# A nanobody against the helical face of a hemerythrin-like protein

The surface covered by this nanobody lay mostly on the helices of a bacterial hemerythrin-like metal-binding protein. One stretch of it carried several aspartates and an arginine, and beside them lay exposed methionine and isoleucine side chains, bordered by polar residues.

Target sequence: MSSKLNLIGFTEEYLLDIPEIDEQHKRFFDLLAKIGDAAPDLYKVLDDDEVDAVVDVLDELRDYAMLHFRTEEAYMREVDYPGIAKQKSEHNRFMTDVIRMEAEFMNGSAIPAIKIRNFMHDWYREHILELDKPFSLFYKEKTG

Starting nanobody sequence: EVQLVESGGGLVQAGGSLRLSCVASGITLSSSRMAWYRQPPGNERDWVATIYGDITVSADSVKGRFTVSRDNAKNTLYLQMNSLEPEDTATYYCWDRDNRIWGQGTLVTVSS

Predicted starting complex, target first:
């Protein structure tokens, strides 16, 4: 079956069974869905009010991402996770990419809001499945 | 009541350096999302660099040459500009995203 079933929503395949982190992942995807509420058509060039509304949601997402990454890194430090440096590097790259894309979106760029949404969605999905899942197994083994 | 005041602009030779300052009042910079923008003569305003928490990001056109930083004790945002080129000639503005406040700008002219 297609991997397109829930392109913008949290699914059970993302569960790490670390309750605080799972709640934060769920909250992130909920916030990401709000980008669609900010403008009726994310593929079009948006007017100033629509740009402001999208940017407000992106600001909220960016703040939440930083909080979330700090939470994850704290769990990793708790168990001396050997992969923490790669996790921090990936977290920093995400933050810089989002800040750059937002700045380009705000600067009259033709970059559509849908591109930012899809970048965040795809990045989080892959990050959870490829980096967070191995961490969760290590964490359970160390704490269980 | 919220104010941002830029300073440090002026005339400089190509290859030279300048440090711009943006002093804030009525807000605490350490908790704000701050950026530098510039407006070249006859052109639209362009993003230069952003600081958020400990993270800084710069536009490709100034990457490696310009550095944004913050001194929380002085409530001041800085833009260190090195290896200046004539294309860097512009009025430079600091921007507080949270309060949606621009400074008045400071003119930088880079002569060849």
């Amino acid at each position: 079956m297609s991997s397109k079933l829930n392109l913008i929503g949290f699914t059970e395949e993302y569960l790490l069974d670390i309750p605080e982190i799972d709640e934060q992942h769920k909250r992130f995807f909920d916030l990401l869905a709000k980008i669609g509420d900010a403008a009726p058509d994310l593929y079009k060039v948006l007017d100033d009010d629509e740009v402001d509304a999208v940017v407000d949601v992106l600001d909220e997402l960016r703040d939440y991402a930083m909080l979330h990454f700090r939470t994850e890194e704290a769990y990793m430090r708790e168990v001396d996770y050997p992969g923490i440096a790669k996790q921090k590097s990936e977290h920093n790259r995400f933050m810089t990419d989002v800040i750059r894309m937002e700045a380009e979106f705000m600067n009259g760029s033709a970059i559509p809001a849908i591109k930012i949404r899809n970048f965040m969605h795809d990045w989080y999905r892959e990050h959870i499945l490829e980096l967070d899942k191995p961490f969760s197994l290590f964490y359970k083994e160390k704490t269980g | 009541e919220v104010q941002l005041v830029e300073s440090g602009g002026g005339l400089v030779q190509a290859g030279g350096s300048l440090r711009l300052s943006c002093v804030a009042s009525g807000i605490t910079l350490s908790s704000s999302r701050m950026a530098w923008y510039r407006q070249p003569p006859g052109n639209e305003r362009d993003w230069v660099a952003t600081i958020y928490g400990d993270i800084t990001v710069s536009a490709d056109s100034v990457k490696g040459r310009f550095t944004v930083s913050r001194d929380n004790a002085k409530n001041t945002l800085y833009l260190q500009m090195n290896s200046l080129e004539p294309e860097d000639t512009a009025t430079y503005y600091c921007w507080d995203r949270d309060n949606r406040i621009w400074g008045q700008g400071t003119l930088v002219t880079v002569s060849s």

All structures and outcomes described here were computed, and none was measured at the bench. Numbering ran sequentially along each chain and followed no antibody scheme.

In the starting model, binder R33 in CDR1 and binder R97 and R100 in CDR3 formed salt bridges with the target's aspartates. The CDR2 residues T50, Y52, I55 and V57 gathered around target I99, while framework W47 rested on target R100 and A103. Each variant was made from, and compared with, the best design so far, called the reference.

## CDR2 and the area around target I99

The double replacement Y52W+R97Q was predicted to impair binding severely. Binder Y52 had lain against target R62, M66, M95 and I99 and hydrogen-bonded to D63, while binder R97 had touched target V55 and paired with D56 and D59. Tryptophan lacked the hydroxyl and glutamine the charge, but the variant could not be placed reliably on the target, and neither change could be blamed alone.

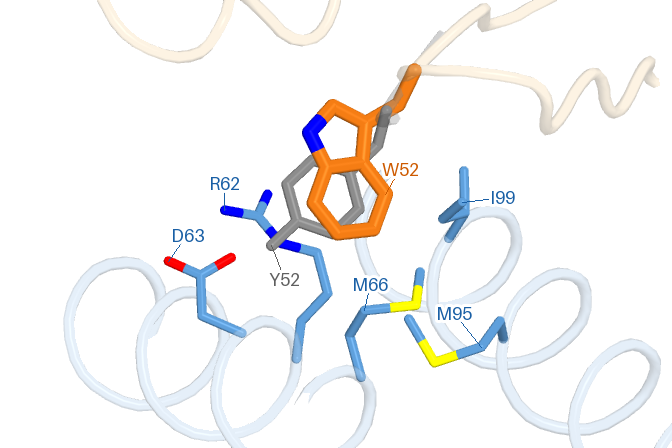
Y52W is shown with the old side chain in gray, the new one in orange, and target R62, D63, M66, M95 and I99 in blue. Here and below, any dashes link polar atoms that lie close in one sampled model; a bond that most other predictions lack is treated as absent in the text.

With V57S, predicted affinity fell sharply. The binder's valine had sat against target T96, I99 and R100, and the serine variant had no dependable binding geometry. A small polar group probably made a poor cover for the isoleucine and the hydrocarbon stem of the arginine.

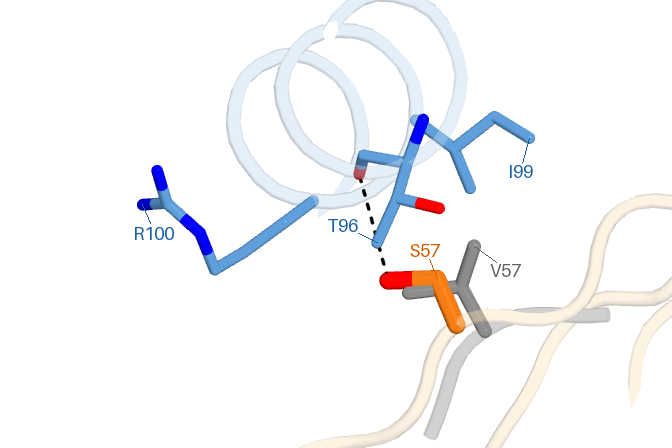
V57S is shown beside target T96, I99 and R100.

T56V+S58D also brought a large fall in predicted affinity. Binder T56 had made no consistent contact, and binder S58 had hydrogen-bonded to target R100 through the backbone. These contacts did not explain the loss, and the new complex was too uncertain to interpret.

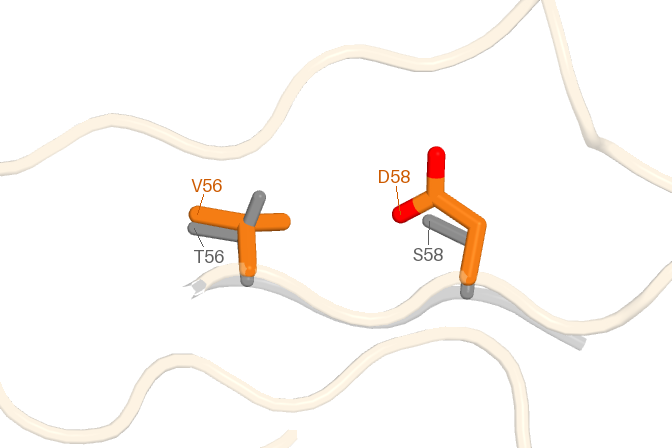
T56V+S58D is shown with no target residue near enough to draw.

Y52F+S58R was predicted to impair binding greatly, and its model gave no trustworthy contacts. Phenylalanine removed the hydroxyl suited to bonding with target D63, while arginine added positive charge at a position linked to target R100. Either could have contributed.

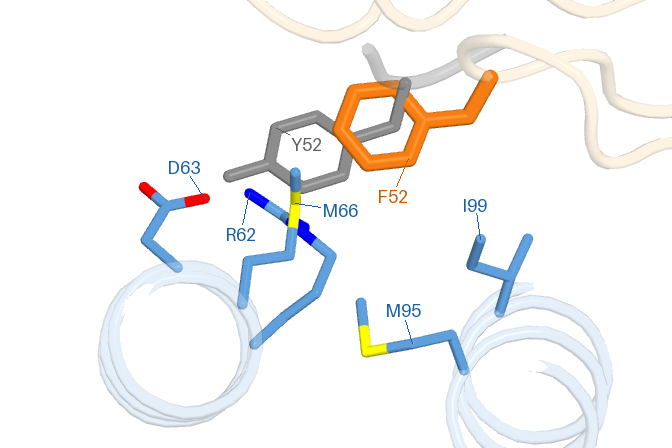
Y52F is shown among target R62, D63, M66, M95 and I99.

Predicted affinity dropped steeply for V57T+S58T, which found no convincing placement. Threonine kept the branched shape of binder V57 but exchanged a methyl for a hydroxyl where the valine had met target T96, I99 and R100. As with serine, added polarity may have been costly, although the accompanying replacement left this uncertain.

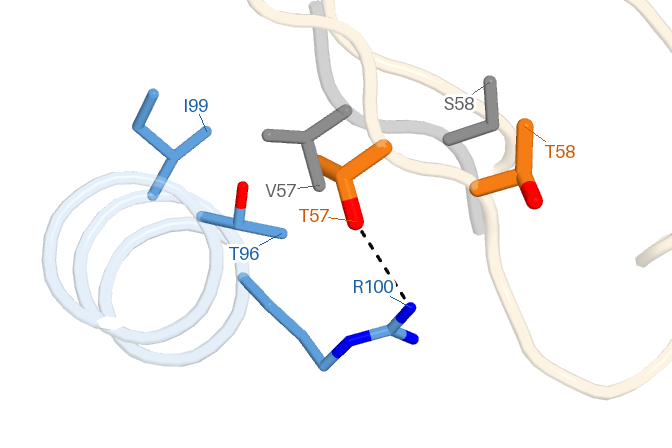
V57T+S58T is shown with target T96, I99 and R100.

## CDR1, CDR3 and the charged patch

R97K was predicted to impair binding heavily. The binder's arginine had bridged to target D56 and D59, whereas the lysine variant had no well-defined position on the target. Positive charge alone therefore seemed insufficient, perhaps because lysine's single amino group could not reproduce the reach and hydrogen-bond geometry of arginine.

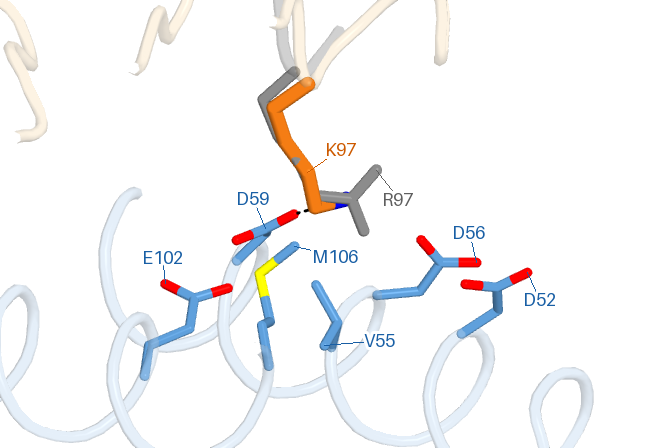
R97K is shown near target D52, V55, D56, D59, E102 and M106.

R33M was predicted to improve binding, and this variant became the reference. Binder R33 had formed salt bridges with target D59 and D63, but had also lain close to the positive charge of target R62. Methionine gave up those bridges and settled against target R62 and I99, suggesting that nonpolar contact and relief from repulsion outweighed the lost ion pairs. Binder R97 now touched target M106 and itself came near target R62.

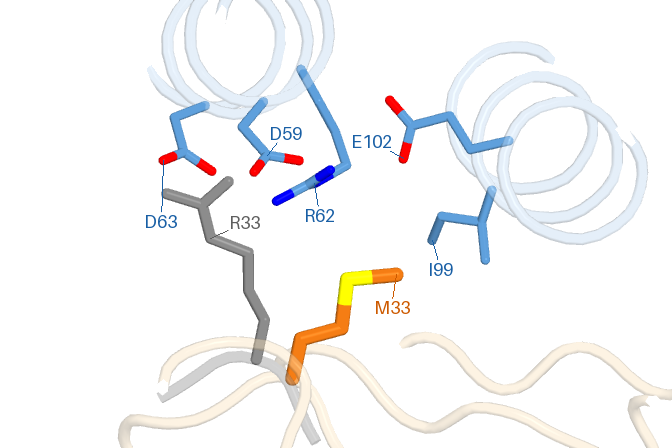
R33M is shown with target D59, R62, D63, I99 and E102.

On this new background, R97Y lowered predicted affinity by a wide margin. Binder R97 had paired with target D59 and leaned on M106, whereas tyrosine met only target E102. Removing the charge near target R62 apparently could not repay the loss of those partners.

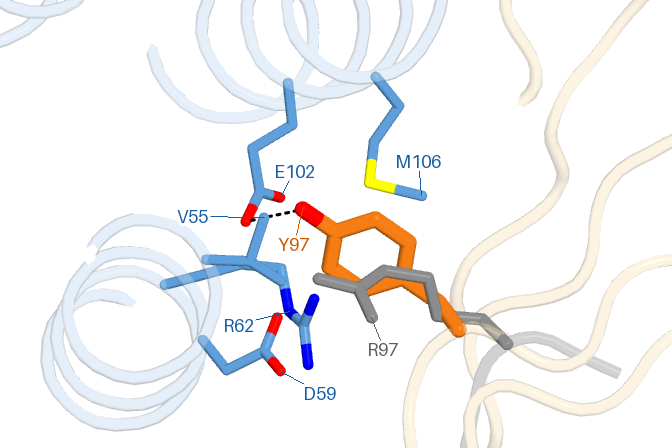
R97Y is shown beside target V55, D59, R62, E102 and M106.

## The center and rim of the CDR2 contact

Y52W, now made alone, left predicted affinity about the same. Like tyrosine, the binder's tryptophan covered target R62, M66 and I99; it lost the hydrogen bond to target D63 and added contact with M95. That bond thus appeared dispensable in this background, possibly because the larger ring compensated. Y52 was retained.

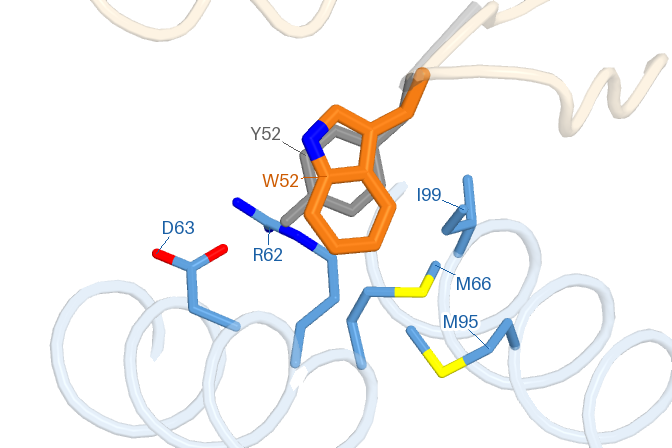
Y52W is shown among target R62, D63, M66, M95 and I99.

S58G made no appreciable difference to predicted binding and was not adopted. The backbone hydrogen bond to target R100 survived with glycine, which suggested that the binder's serine side chain contributed little.

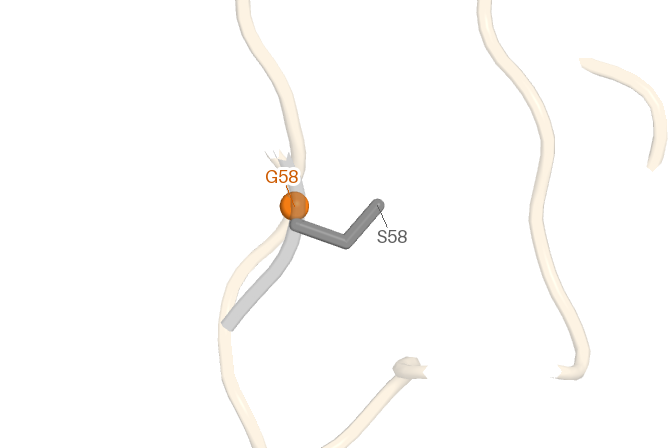
S58G is shown without target residues, none being close enough to draw.

Predicted affinity also held steady with S58T, and serine stayed in the reference. The binder's threonine only grazed target R100, so even the backbone hydrogen bond seemed to matter little. This cast suspicion on V57T in the earlier pair, although that variant had been built on a different reference.

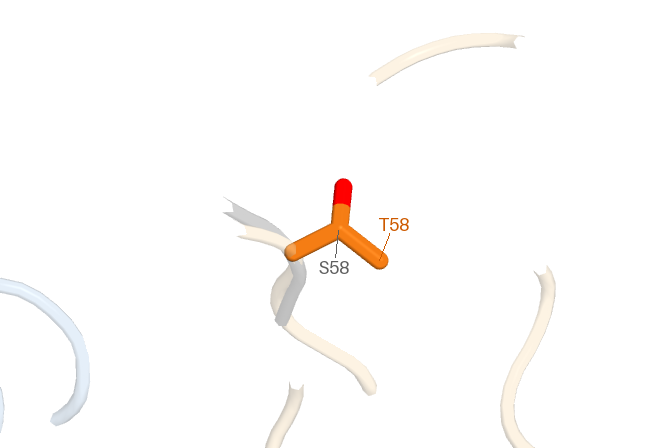
S58T is shown with no target residue within drawing distance.

I55T was predicted to impair binding. Binder I55 had rested on target M95 and I99, and threonine kept both while also reaching target T96. Touching an extra residue was evidently not enough, and the smaller, more polar side chain probably matched this greasy surface less well.

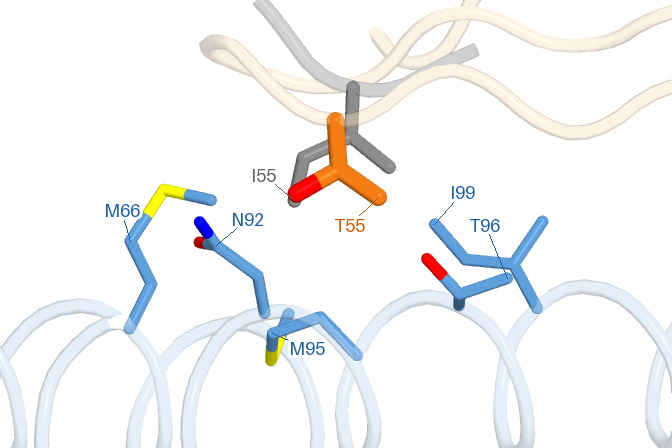
I55T is shown with target M66, N92, M95, T96 and I99.

A steep fall in predicted affinity followed V57H. The fit of binder V57 against target T96, I99 and R100 gave way to a complex that could not be modelled with confidence. Histidine was both bulkier and more polar, so the serine, threonine and histidine variants together suggested a site suited to a compact hydrocarbon side chain.

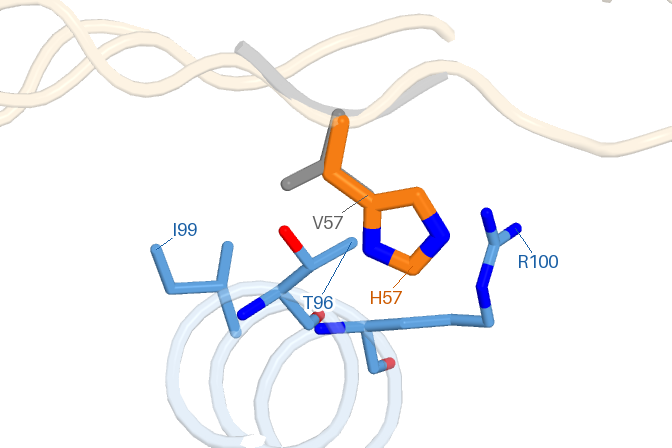
V57H is shown laid onto the earlier design's pose, beside target T96, I99 and R100.

I55P was predicted to impair binding drastically. No reliable arrangement replaced the contacts of binder I55 with target M95 and I99. Proline offered less reach, a restricted backbone and no amide hydrogen, so it may have distorted CDR2 as well as uncovering the patch.

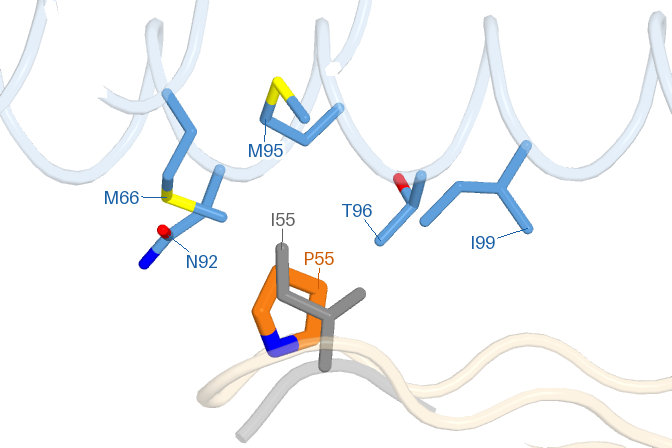
I55P is shown near target M66, N92, M95, T96 and I99.

## Around target R62 and the neighboring methionines

Predicted affinity rose with R97H, which joined M33 in the reference. The binder's histidine exchanged the salt bridge to target D59 for a hydrogen bond and kept the contact with target M106, while the like-charge encounter with target R62 disappeared. Elsewhere, binder M33 lost touch with target I99. A largely neutral imidazole probably suited this position because it eased repulsion and, unlike tyrosine, still engaged the aspartate.

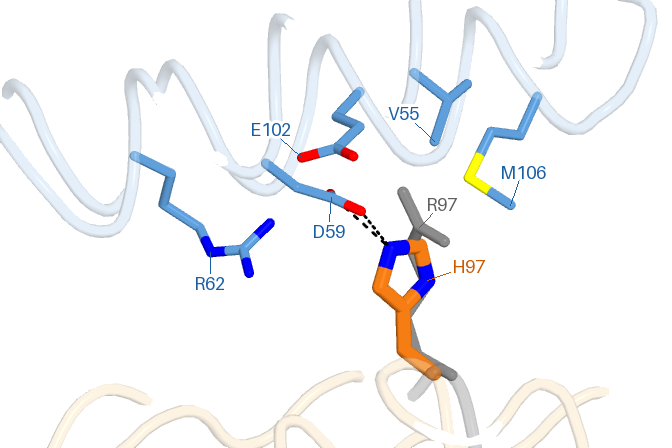
R97H is shown with target V55, D59, R62, E102 and M106.

M33Y+I55F was predicted to improve binding, and both replacements were carried into the reference. Binder Y33 lay against target R62, as methionine had. Binder I55 had by then been touching target M95, T96 and I99; phenylalanine kept M95 and I99, left T96, and extended to M66 and N92. In the framework, binder D46 gained a hydrogen bond to target N107, and binder W47 traded its contact with target R100 for one with N107. Wider coverage of the methionines by the phenyl ring was a plausible benefit, but the gain could not be assigned to either replacement alone.

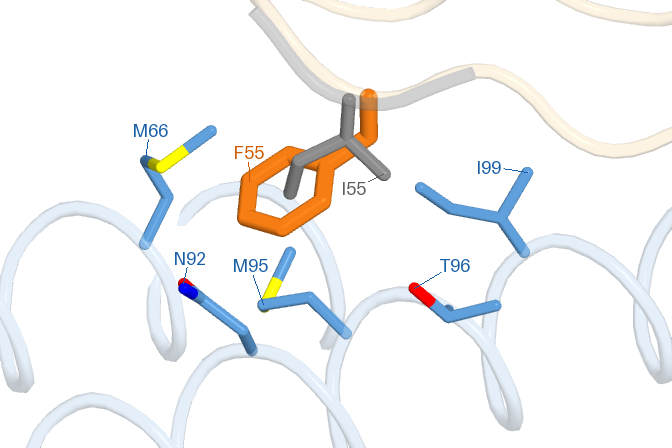
I55F is shown among target M66, N92, M95, T96 and I99.

Y33G sent predicted affinity far below that of the reference. Binder Y33 had covered target R62, whereas glycine made no lasting contact, and the bond from binder D46 to target N107 was lost. New contacts appeared between binder W47 and target R100, binder W95 and target M106, and binder R100 and target D52. They apparently could not make up for the missing bulk at position 33.

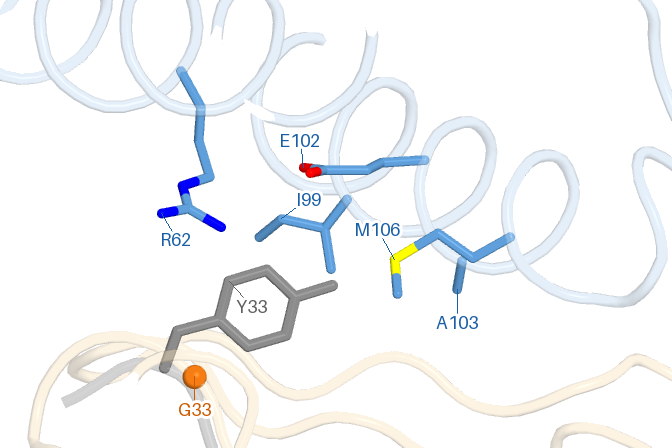
Y33G is shown near target R62, I99, E102, A103 and M106.

Y33R, which restored the starting residue, was predicted to impair binding strongly. The binder's arginine touched target R62 and regained a salt bridge to target D59, but again brought two positive charges together. Binder D46 and W47 lost contacts with target N107, and binder Y52 left target M95. In exchange, binder R45 made a backbone hydrogen bond to target N107, and binder W47 and W95 met target R100 and M106, respectively. Taken with the methionine, tyrosine and glycine results, this suggested that position 33 needed bulk without positive charge.

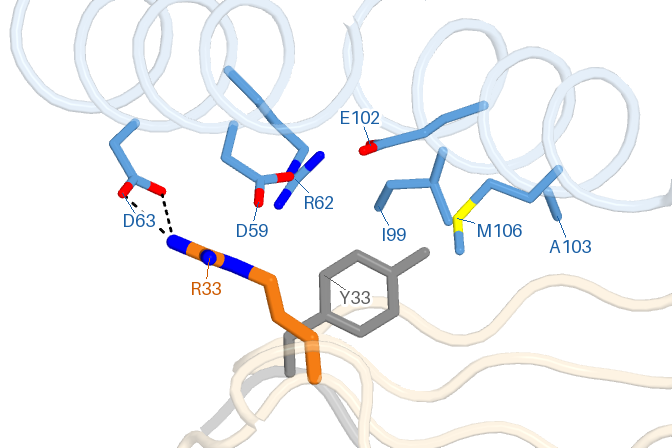
Y33R is shown with target residues including D59, R62, D63 and I99.

## The whole interface

The best design overall was R33Y+I55F+R97H. Its predicted affinity stood far above that of the starting nanobody, and its interface was modelled with confidence.

Final nanobody sequence: EVQLVESGGGLVQAGGSLRLSCVASGITLSSSYMAWYRQPPGNERDWVATIYGDFTVSADSVKGRFTVSRDNAKNTLYLQMNSLEPEDTATYYCWDHDNRIWGQGTLVTVSS

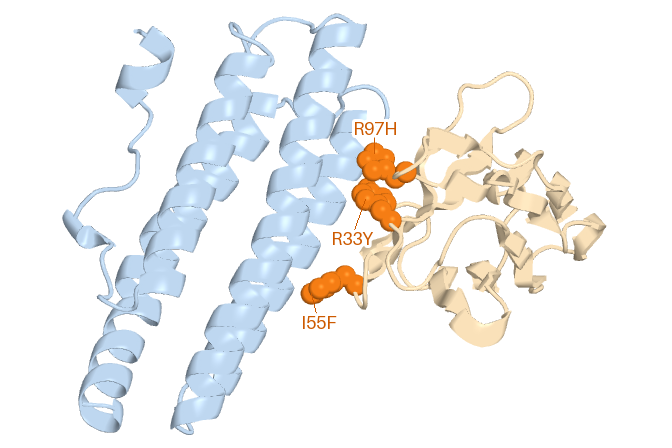
The whole final complex is shown with the target in pale blue, the binder in pale orange, and the side chains that differ from the start as orange spheres.

The predictions favored a hydrophobic CDR2 spread over target M66, M95 and I99. This meant an aromatic ring at binder position 52, where tyrosine and tryptophan served about equally, a substantial nonpolar side chain such as phenylalanine at 55, and a compact valine at 57. Binder position 58 tolerated glycine and threonine. Binder T50 on target I99, and binder D46 and W47 at target N107, completed this side of the interface but were never varied.

At the charged patch, the predictions favored respecting target R62 over adding as many salt bridges as possible. Binder position 33 did best with a large, uncharged side chain against that arginine, and position 97 with a histidine reaching both target D59 and M106, while the unchanged binder R100 paired with target D56 and D59. The choices to avoid in the binder, by these predictions, were arginine or glycine at 33, threonine or proline at 55, polar side chains at 57, and lysine or tyrosine at 97.